Nanobody variants against an RNA polymerase sigma subunit from Lactobacillales

Target sequence: MDKKREIYLVKKARKKNGDAFCELTKSYEKILYNSAYKILLNNDDVLDCLQDTQISAWLNIKKLKDNSAFKSWIFKIMINKANDILRKNKKIIDFNKNGFENISEPSYSIEMYEQISELSELYRIPIVLYYYSGFSIKEIADLTNTSSNTVKTRLARARGKLKIQMEDDSYER

Starting nanobody, numbered sequentially along the chain: QLQLVESGGGLVQAGGSMRLSCAASRNVRGYVLGWHRQAPGKQRELVAKIFLSVATYADSVKGRFTISRDNTKNTVYLQMNSLKVEDTAVYYCAARDPDLRKNYWGQGTQVTVSS

This is the structural model for those sequences.
């Protein structure tokens, strides 16, 4: 979806146009799902998170004042919902057969998935936002309610834990 | 006033399938739509809900039941597969207007699963 179309749909959705909102959220459905899955690691949790995200976005779309900021805005809602779920599930990361059977990221390396899944959410969230969701360090700082310096530190520590160079051109194949 | 009318209930053998429908009297695109059920002597429980294109399910029905909607007909569906005796209940269609925080209920349709 081009930027002009997105801005148009945001303007209409802010006036509570349901068709515009549906088209707008559908255009982000894949990236939101894939990002939430890398954070939550559980398909049922992702579906709960995305449903709550869409409902909250619908309720609050009038509060979005910058029509060009929809992506970062809906991601902030999704991150907040994901954090709520992670707090509830803090003791359990489930790798049983159902967890493996529910993995729906076909283009994603199993080794990379396993390494990301071993990170605490403190490091997992910024790594997902930077490398898979396409956000800048400044945007991630706003999304996670922290400073750019804190984001830089967390990304550096996360990269060290992953043992895979994520910005290396050798991964472009 | 939003009215919801369920149809499609009845008697089915365990292992069978059944599809419930719920017609809304007006546009419900911005509503959270769902199905609840109440078995004899138990509290009403959420079975499935859908907002726009995202559906969630109670643990007891995951993999067996599918909620869907047709916005052109203002209708929500519940496809029930691999039915068990414990699925026997009155099934209620529900719509929630999240802006008004108001719930609307149908009158319910009986589903009976015989062993």
């Amino acid at each position: 979806m081009d930027k002009k179309r997105e801005i148009y749909l945001v303007k209409k959705a802010r006036k509570k146009n349901g068709d515009a909102f549906c088209e707008l959220t559908k255009s982000y459905e894949k990236i939101l799902y894939n990002s939430a899955y890398k954070i939550l690691l559980n398909n049922d949790d992702v579906l709960d998170c995305l449903q709550d995200t869409q409902i909250s976005a619908w309720l609050n779309i009038k509060k979005l004042k910058d029509n060009s900021a929809f992506k970062s805005w809906i991601f902030k809602i999704m991150i907040n919902k994901a954090n709520d779920i992670l707090r509830k599930n803090k003791k359990i990361i489930d790798f049983n057969k159902n967890g493996f059977e529910n993995i729906s990221e076909p283009s994603y390396s199993i080794e990379m998935y396993e390494q990301i899944s071993e990170l605490s959410e403190l490091y997992r969230i910024p790594i997902v936002l930077y490398y898979y969701s396409g956000f800048s360090i400044k945007e991630i700082a706003d999304l996670t309610n922290t400073s750019s310096n804190t984001v830089k530190t967390r990304l550096a520590r996360a990269r060290g834990k992953l043992k895979i160079q994520m910005e290396d051109d050798s991964y472009e194949r | 006033q939003l009215q919801l009318v369920e149809s499609g209930g009845g008697l089915v053998q365990a292992g069978g399938s059944m599809r419930l429908s719920c017609a809304a009297s007006r546009n419900v695109r911005g509503y959270v739509l769902g199905w609840h059920r109440q078995a004899p002597g138990k509290q009403r429980e959420l079975v499935a809900k859908i907002f726009l294109s995202v559906a969630t399910y109670a643990d007891s029905v995951k993999g067996r039941f599918t909620i869907s909607r047709d916005n052109t007909k203002n209708t929500v569906y519940l496809q029930m597969n691999s039915l068990k005796v414990e699925d026997t209940a009155v099934y209620y269609c529900a719509a929630r207007d999240p802006d008004l925080r108001k719930n609307y209920w149908g009158q319910g349709t009986q589903v009976t699963v015989s062993s």

All structures and binding changes came from a model's prediction of each variant's interface, not from measurement.

1. I50->S, in the binder's CDR2, was strongly disfavored by the calculation. I50 had only grazed target Q51, yet with serine there the model could not place the nanobody on the target with confidence. So slight a contact did not explain so large an effect. The isoleucine may have supported the shape of CDR2 in a way that a small polar side chain could not. The starting design remained the parent, the best design so far and the basis for the next mutant.

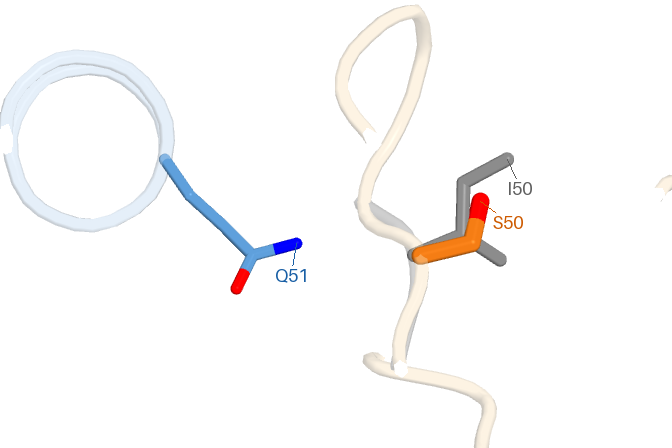
I50->S near target Q51, with the old side chain in gray, the new one in orange and the target residue in blue. Each close-up shows one of several predicted models, with close polar atoms joined by dashes; a bond that most other predictions lack is treated as absent in the text.

2. R29->L, in CDR1, was predicted to be highly advantageous. R29 had lain against target G18 and formed a salt bridge with target D19. Leucine gave up the salt bridge and packed against both of these helical residues. Glycine leaves the backbone of a helix exposed, and a compact nonpolar side chain probably covered that patch better than a long, flexible arginine. This mutant became the parent.

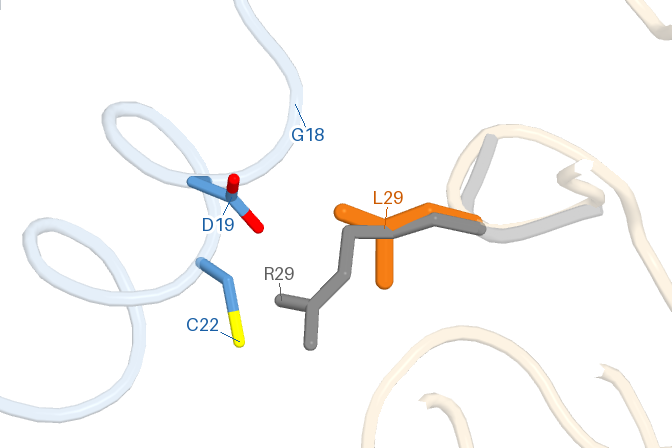
R29->L with target G18, D19 and C22.

3. G30->Y, also in CDR1, made the nanobody less likely to bind, by the model. Glycine had made only marginal contact with target W58, whereas tyrosine packed against it. Two aromatic rings often pair well, so the new contact did not account for the result. One possibility was that the loop could not comfortably hold a large, rigid ring. The parent kept G30.

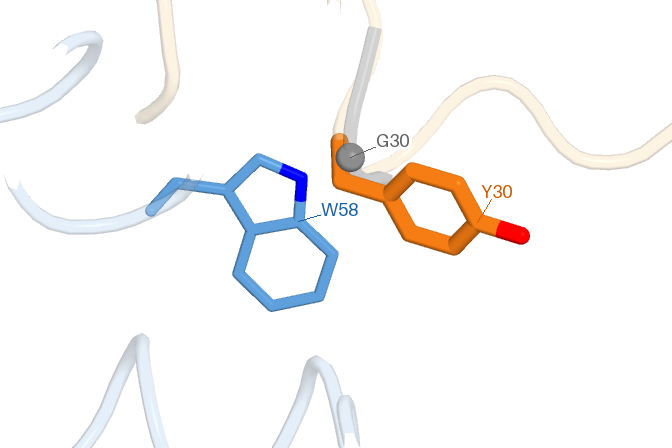
G30->Y beside target W58.

4. V54->L, in CDR2, was computed to be unfavorable. V54 had packed against target L50 and Q51 and made a backbone hydrogen bond to Q51. Leucine preserved all of this and also reached target Q54. With no contact lost, the cost may have come from shape: valine branches at the beta carbon, next to the backbone, while leucine branches one carbon farther out. The mutation was dropped.

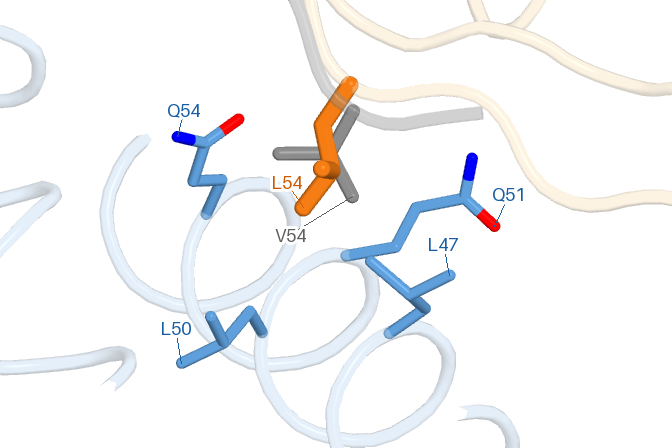
V54->L among target L47, L50, Q51 and Q54.

5. L29->Q was predicted to be severely damaging. In CDR1, glutamine still rested on target G18, but it replaced leucine's packing against target D19 with a hydrogen bond. Elsewhere, binder L52 lost its contact with target C22. Both arginine and glutamine had offered D19 a polar partner, and both fared much worse than leucine, which suggested that nonpolar coverage mattered more at this spot. L29 stayed.

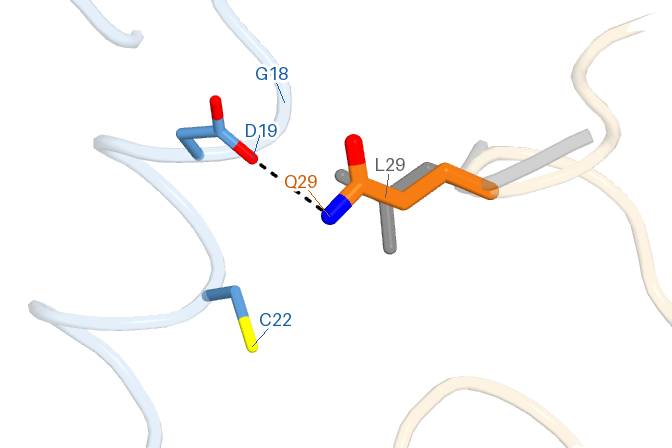
L29->Q with target G18, D19 and C22.

6. With V32->A, in CDR1, the nanobody was far less likely to bind, by the model. The parent's valine made a hydrophobic contact with target I55, and the mutant had no reliable predicted binding mode. Alanine lacks both of valine's branch methyl groups and was probably too short to meet I55, although an uncertain structure could not confirm this. The parent was unchanged.

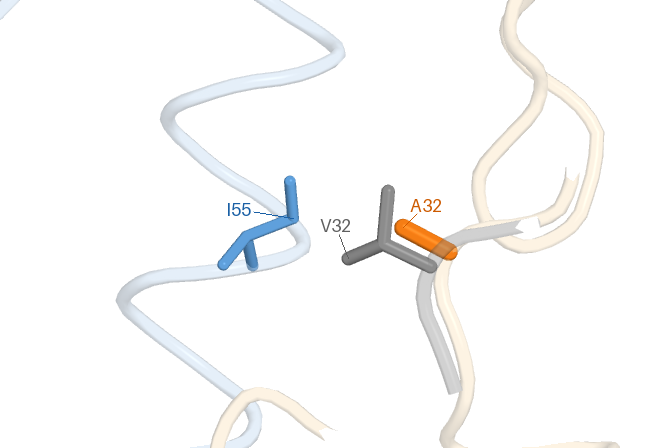
V32->A opposite target I55.

7. V54->I was favored by the calculation. Isoleucine retained valine's packing against target L50 and Q51, along with the backbone hydrogen bond to Q51, and extended to target Q54. Leucine had touched the same residues with the opposite outcome, so the contacts alone could not separate the two isomers. A reasonable inference was that isoleucine added nonpolar surface while keeping the beta branch that suited this part of CDR2. The mutant, carrying L29 and I54, became the parent.

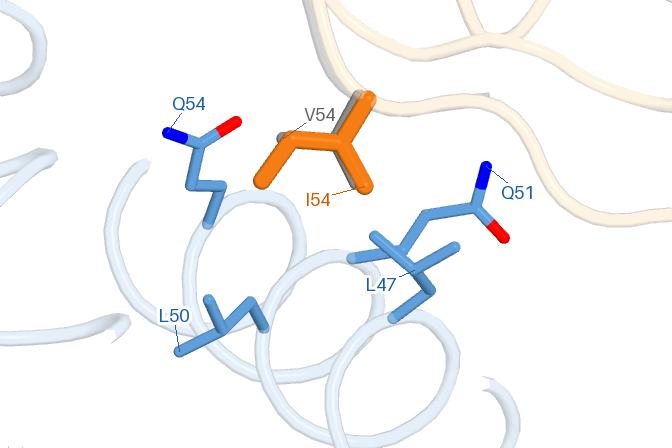
V54->I among target L47, L50, Q51 and Q54.

8. V32->M was disfavored by the calculation. From CDR1, methionine maintained the contact with target I55 and stretched to target Q51, but binder I54 no longer touched target Q54. The longer, more flexible side chain may have disturbed the packing of CDR2 along the same target helix. Taken with the alanine mutant, this pointed to a space of about valine's size, and V32 was retained.

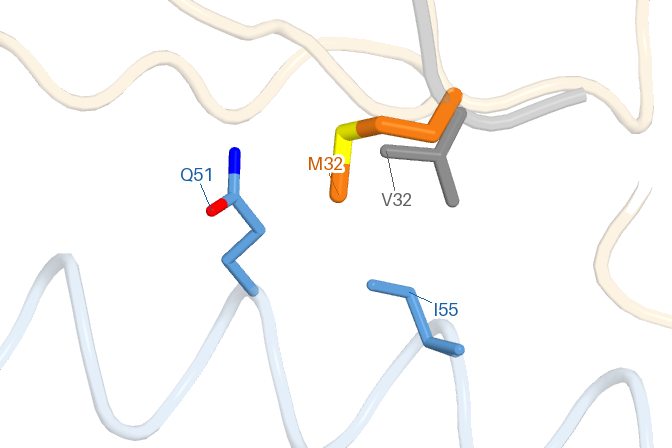
V32->M with target Q51 and I55.

9. A55->D, in CDR2, was computed to be very unfavorable. A55 had sat at the fringe of target L47 and Q51, scarcely in contact, and the mutant gave no trustworthy model of the complex. Aspartate added both bulk and a negative charge between binder I54 and T56, each of which lay against the target in the parent. Either property could have upset that segment, and the mutation was not kept.

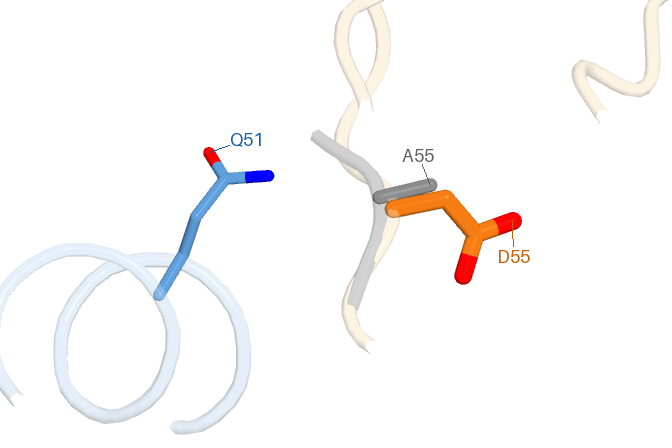
A55->D near target Q51.

10. A55->F was predicted to do heavy damage. Alanine's light touch on target L47 and Q51 again gave way to a complex too uncertain to interpret. Because phenylalanine is uncharged, charge could not explain both results at this position. The simpler reading was that the binder needed a small residue here, whether for lack of room or to preserve the local backbone shape. A55 remained.

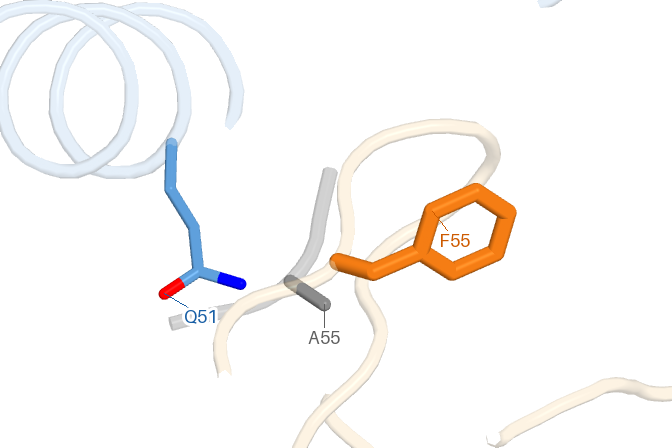
A55->F near target Q51.

11. I54->M left the nanobody much less likely to bind, by the model. The parent's isoleucine had fitted against target L50, Q51 and Q54, with a backbone hydrogen bond to Q51, but no dependable placement emerged for the mutant. Methionine is nonpolar, unbranched and flexible. As with leucine, the result suggested that hydrophobicity was not enough at this CDR2 position without the beta branch. The parent kept I54.

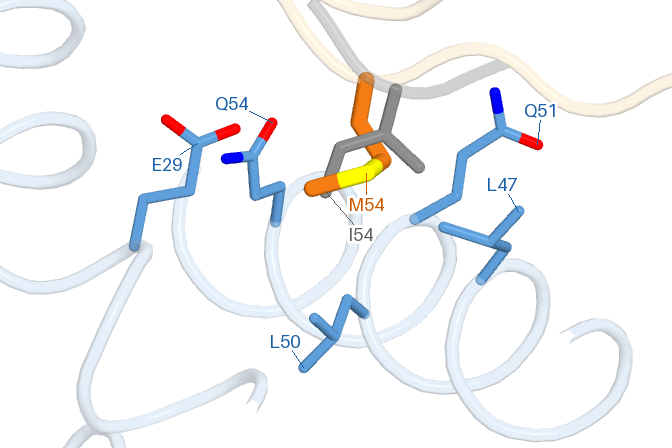
I54->M with target E29, L47, L50, Q51 and Q54.

12. K49->S, in CDR2, was computed to be unfavorable. Lysine had packed against target Q51 and made a backbone hydrogen bond to it. Serine kept the backbone bond and exchanged the packing for a further hydrogen bond, while binder I54 lost contact with target Q54. Lysine's long hydrocarbon stem can serve as a packing surface, and the new polar contact apparently did not make up for its removal. K49 was carried forward.

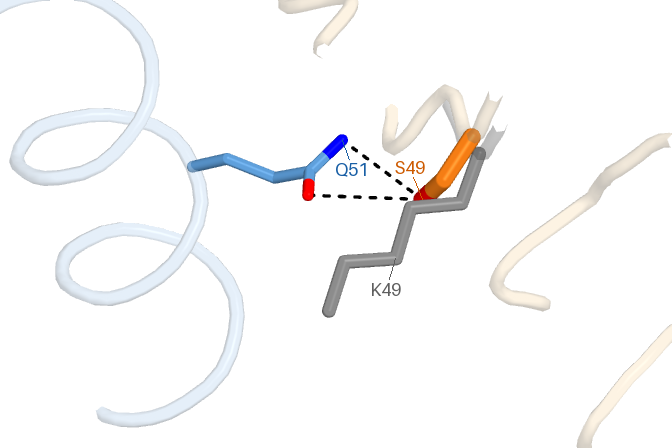
K49->S beside target Q51.

13. I50->Y was strongly disfavored by the calculation. Like isoleucine, tyrosine only brushed target Q51. The differences appeared elsewhere: binder L52 gained a contact with target Q54, and D99 in the binder's CDR3 lost its hydrogen bond to target W58. The large predicted costs of both serine and tyrosine suggested that I50 acted indirectly, perhaps by holding the binding loops in position. It stayed in the parent.

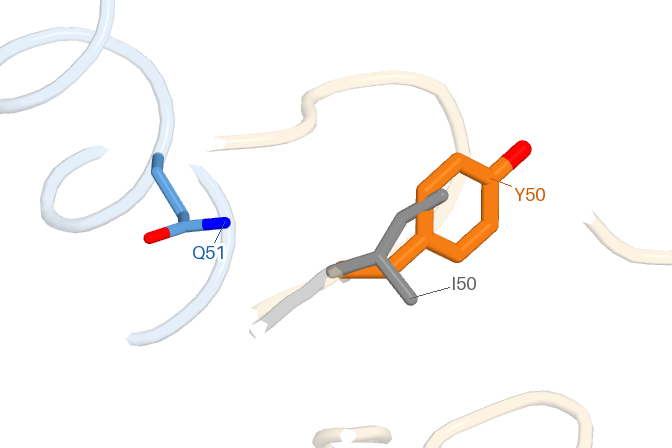
I50->Y near target Q51.

14. G30->I was predicted to be advantageous. In the current parent, this CDR1 glycine made a backbone hydrogen bond to target W58. Isoleucine instead packed against both target G18 and W58. Binder D99 also gained packing against W58, although binder I54 lost its contact with target Q54. Whereas tyrosine, tried in an earlier parent, had packed against W58 alone, isoleucine spanned two target helices and may have filled the space between them more neatly. This mutant became the parent.

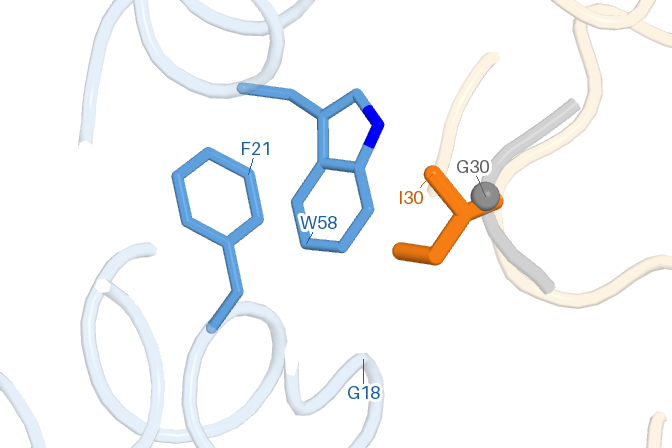
G30->I with target G18, F21 and W58.

15. T56->Y, in CDR2, lowered the modelled likelihood of binding. Threonine had nestled against target L47, D48 and Q51 and hydrogen-bonded to Q51. Tyrosine kept only the contact with D48, and new packing between binder F51 and target Q51 did not offset the change. Both side chains carry a hydroxyl, but tyrosine holds it at the far end of a ring, probably too far out to reproduce threonine's close fit. The mutation was set aside.

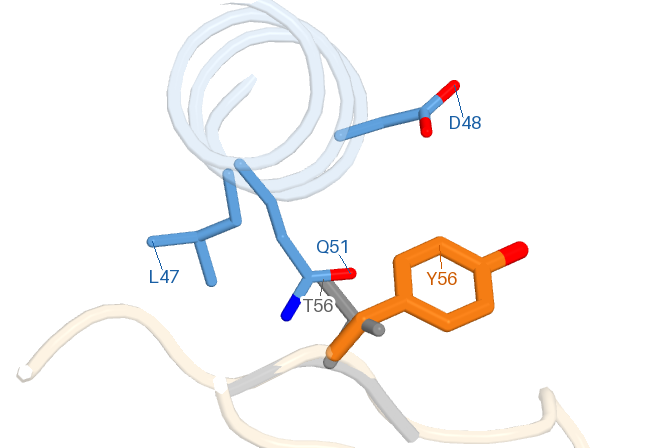
T56->Y with target L47, D48 and Q51.

16. I54->K was computed to be highly unfavorable. In this parent, I54 lay against target E29, L47 and Q51. Lysine packed against target E29, L50 and Q51, kept the backbone hydrogen bond to Q51 and added a salt bridge to E29. That ion pair apparently could not repay the loss of a beta-branched nonpolar side chain, and partly burying a charge may have added to the cost. The parent kept its isoleucine.

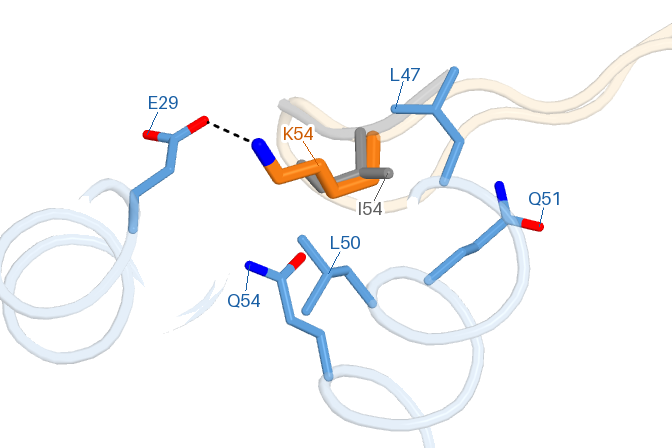
I54->K with target E29, L47, L50, Q51 and Q54.

The best design of the series was mutant 14, which combined R29->L + G30->I + V54->I. Its interface was predicted with confidence, and by the model it was far more likely to bind than the starting nanobody.

Final sequence: QLQLVESGGGLVQAGGSMRLSCAASRNVLIYVLGWHRQAPGKQRELVAKIFLSIATYADSVKGRFTISRDNTKNTVYLQMNSLKVEDTAVYYCAARDPDLRKNYWGQGTQVTVSS

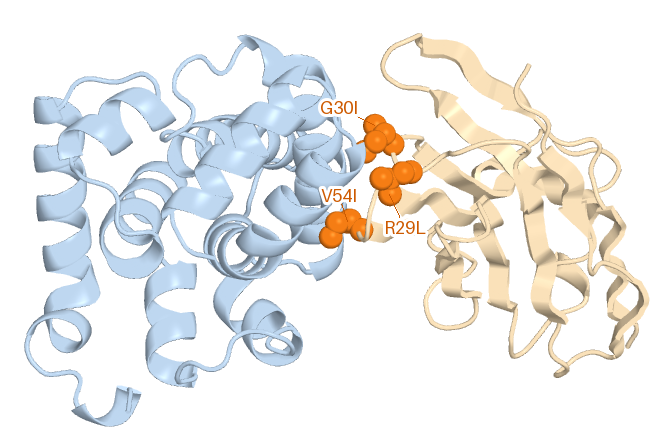
The whole final complex, with the target in pale blue, the binder in pale orange and the side chains that differ from the start as orange spheres.

Overall, the predictions favored a binder that fitted compact side chains against the target's helical surface from D44 to L59, with target Q51 as the hub for CDR2. At binder position 54 they preferred a beta-branched nonpolar residue, isoleucine ahead of valine. Binder K49 and T56 each combined packing with hydrogen bonding to Q51, and were preferred to serine and tyrosine, respectively. The model also called for isoleucine at binder position 50 and a small alanine at 55, although both hardly met the target.

In CDR1, the predictions favored branched aliphatic residues: L29 over target G18 and D19, I30 between target G18 and W58, and V32 against target I55. The rest of the modelled interface was not varied, so its preferences remained untested. Binder F51 lay on target Q54 and I55, binder L52 on target F21, C22 and T25, and binder P98 on target L59. Binder S53 hydrogen-bonded to target E29, while binder K62 and D99 formed salt bridges with target D44 and K16, respectively, and D99 also engaged target W58.

The changes to avoid, by these predictions, were polar or charged residues at binder positions 29 and 54, leucine or methionine at 54, tyrosine at 30, a shorter or longer side chain at 32, and added bulk at 55 or 56. On this target, the model repeatedly preferred well-shaped packing to a salt bridge or hydrogen bond gained at its expense.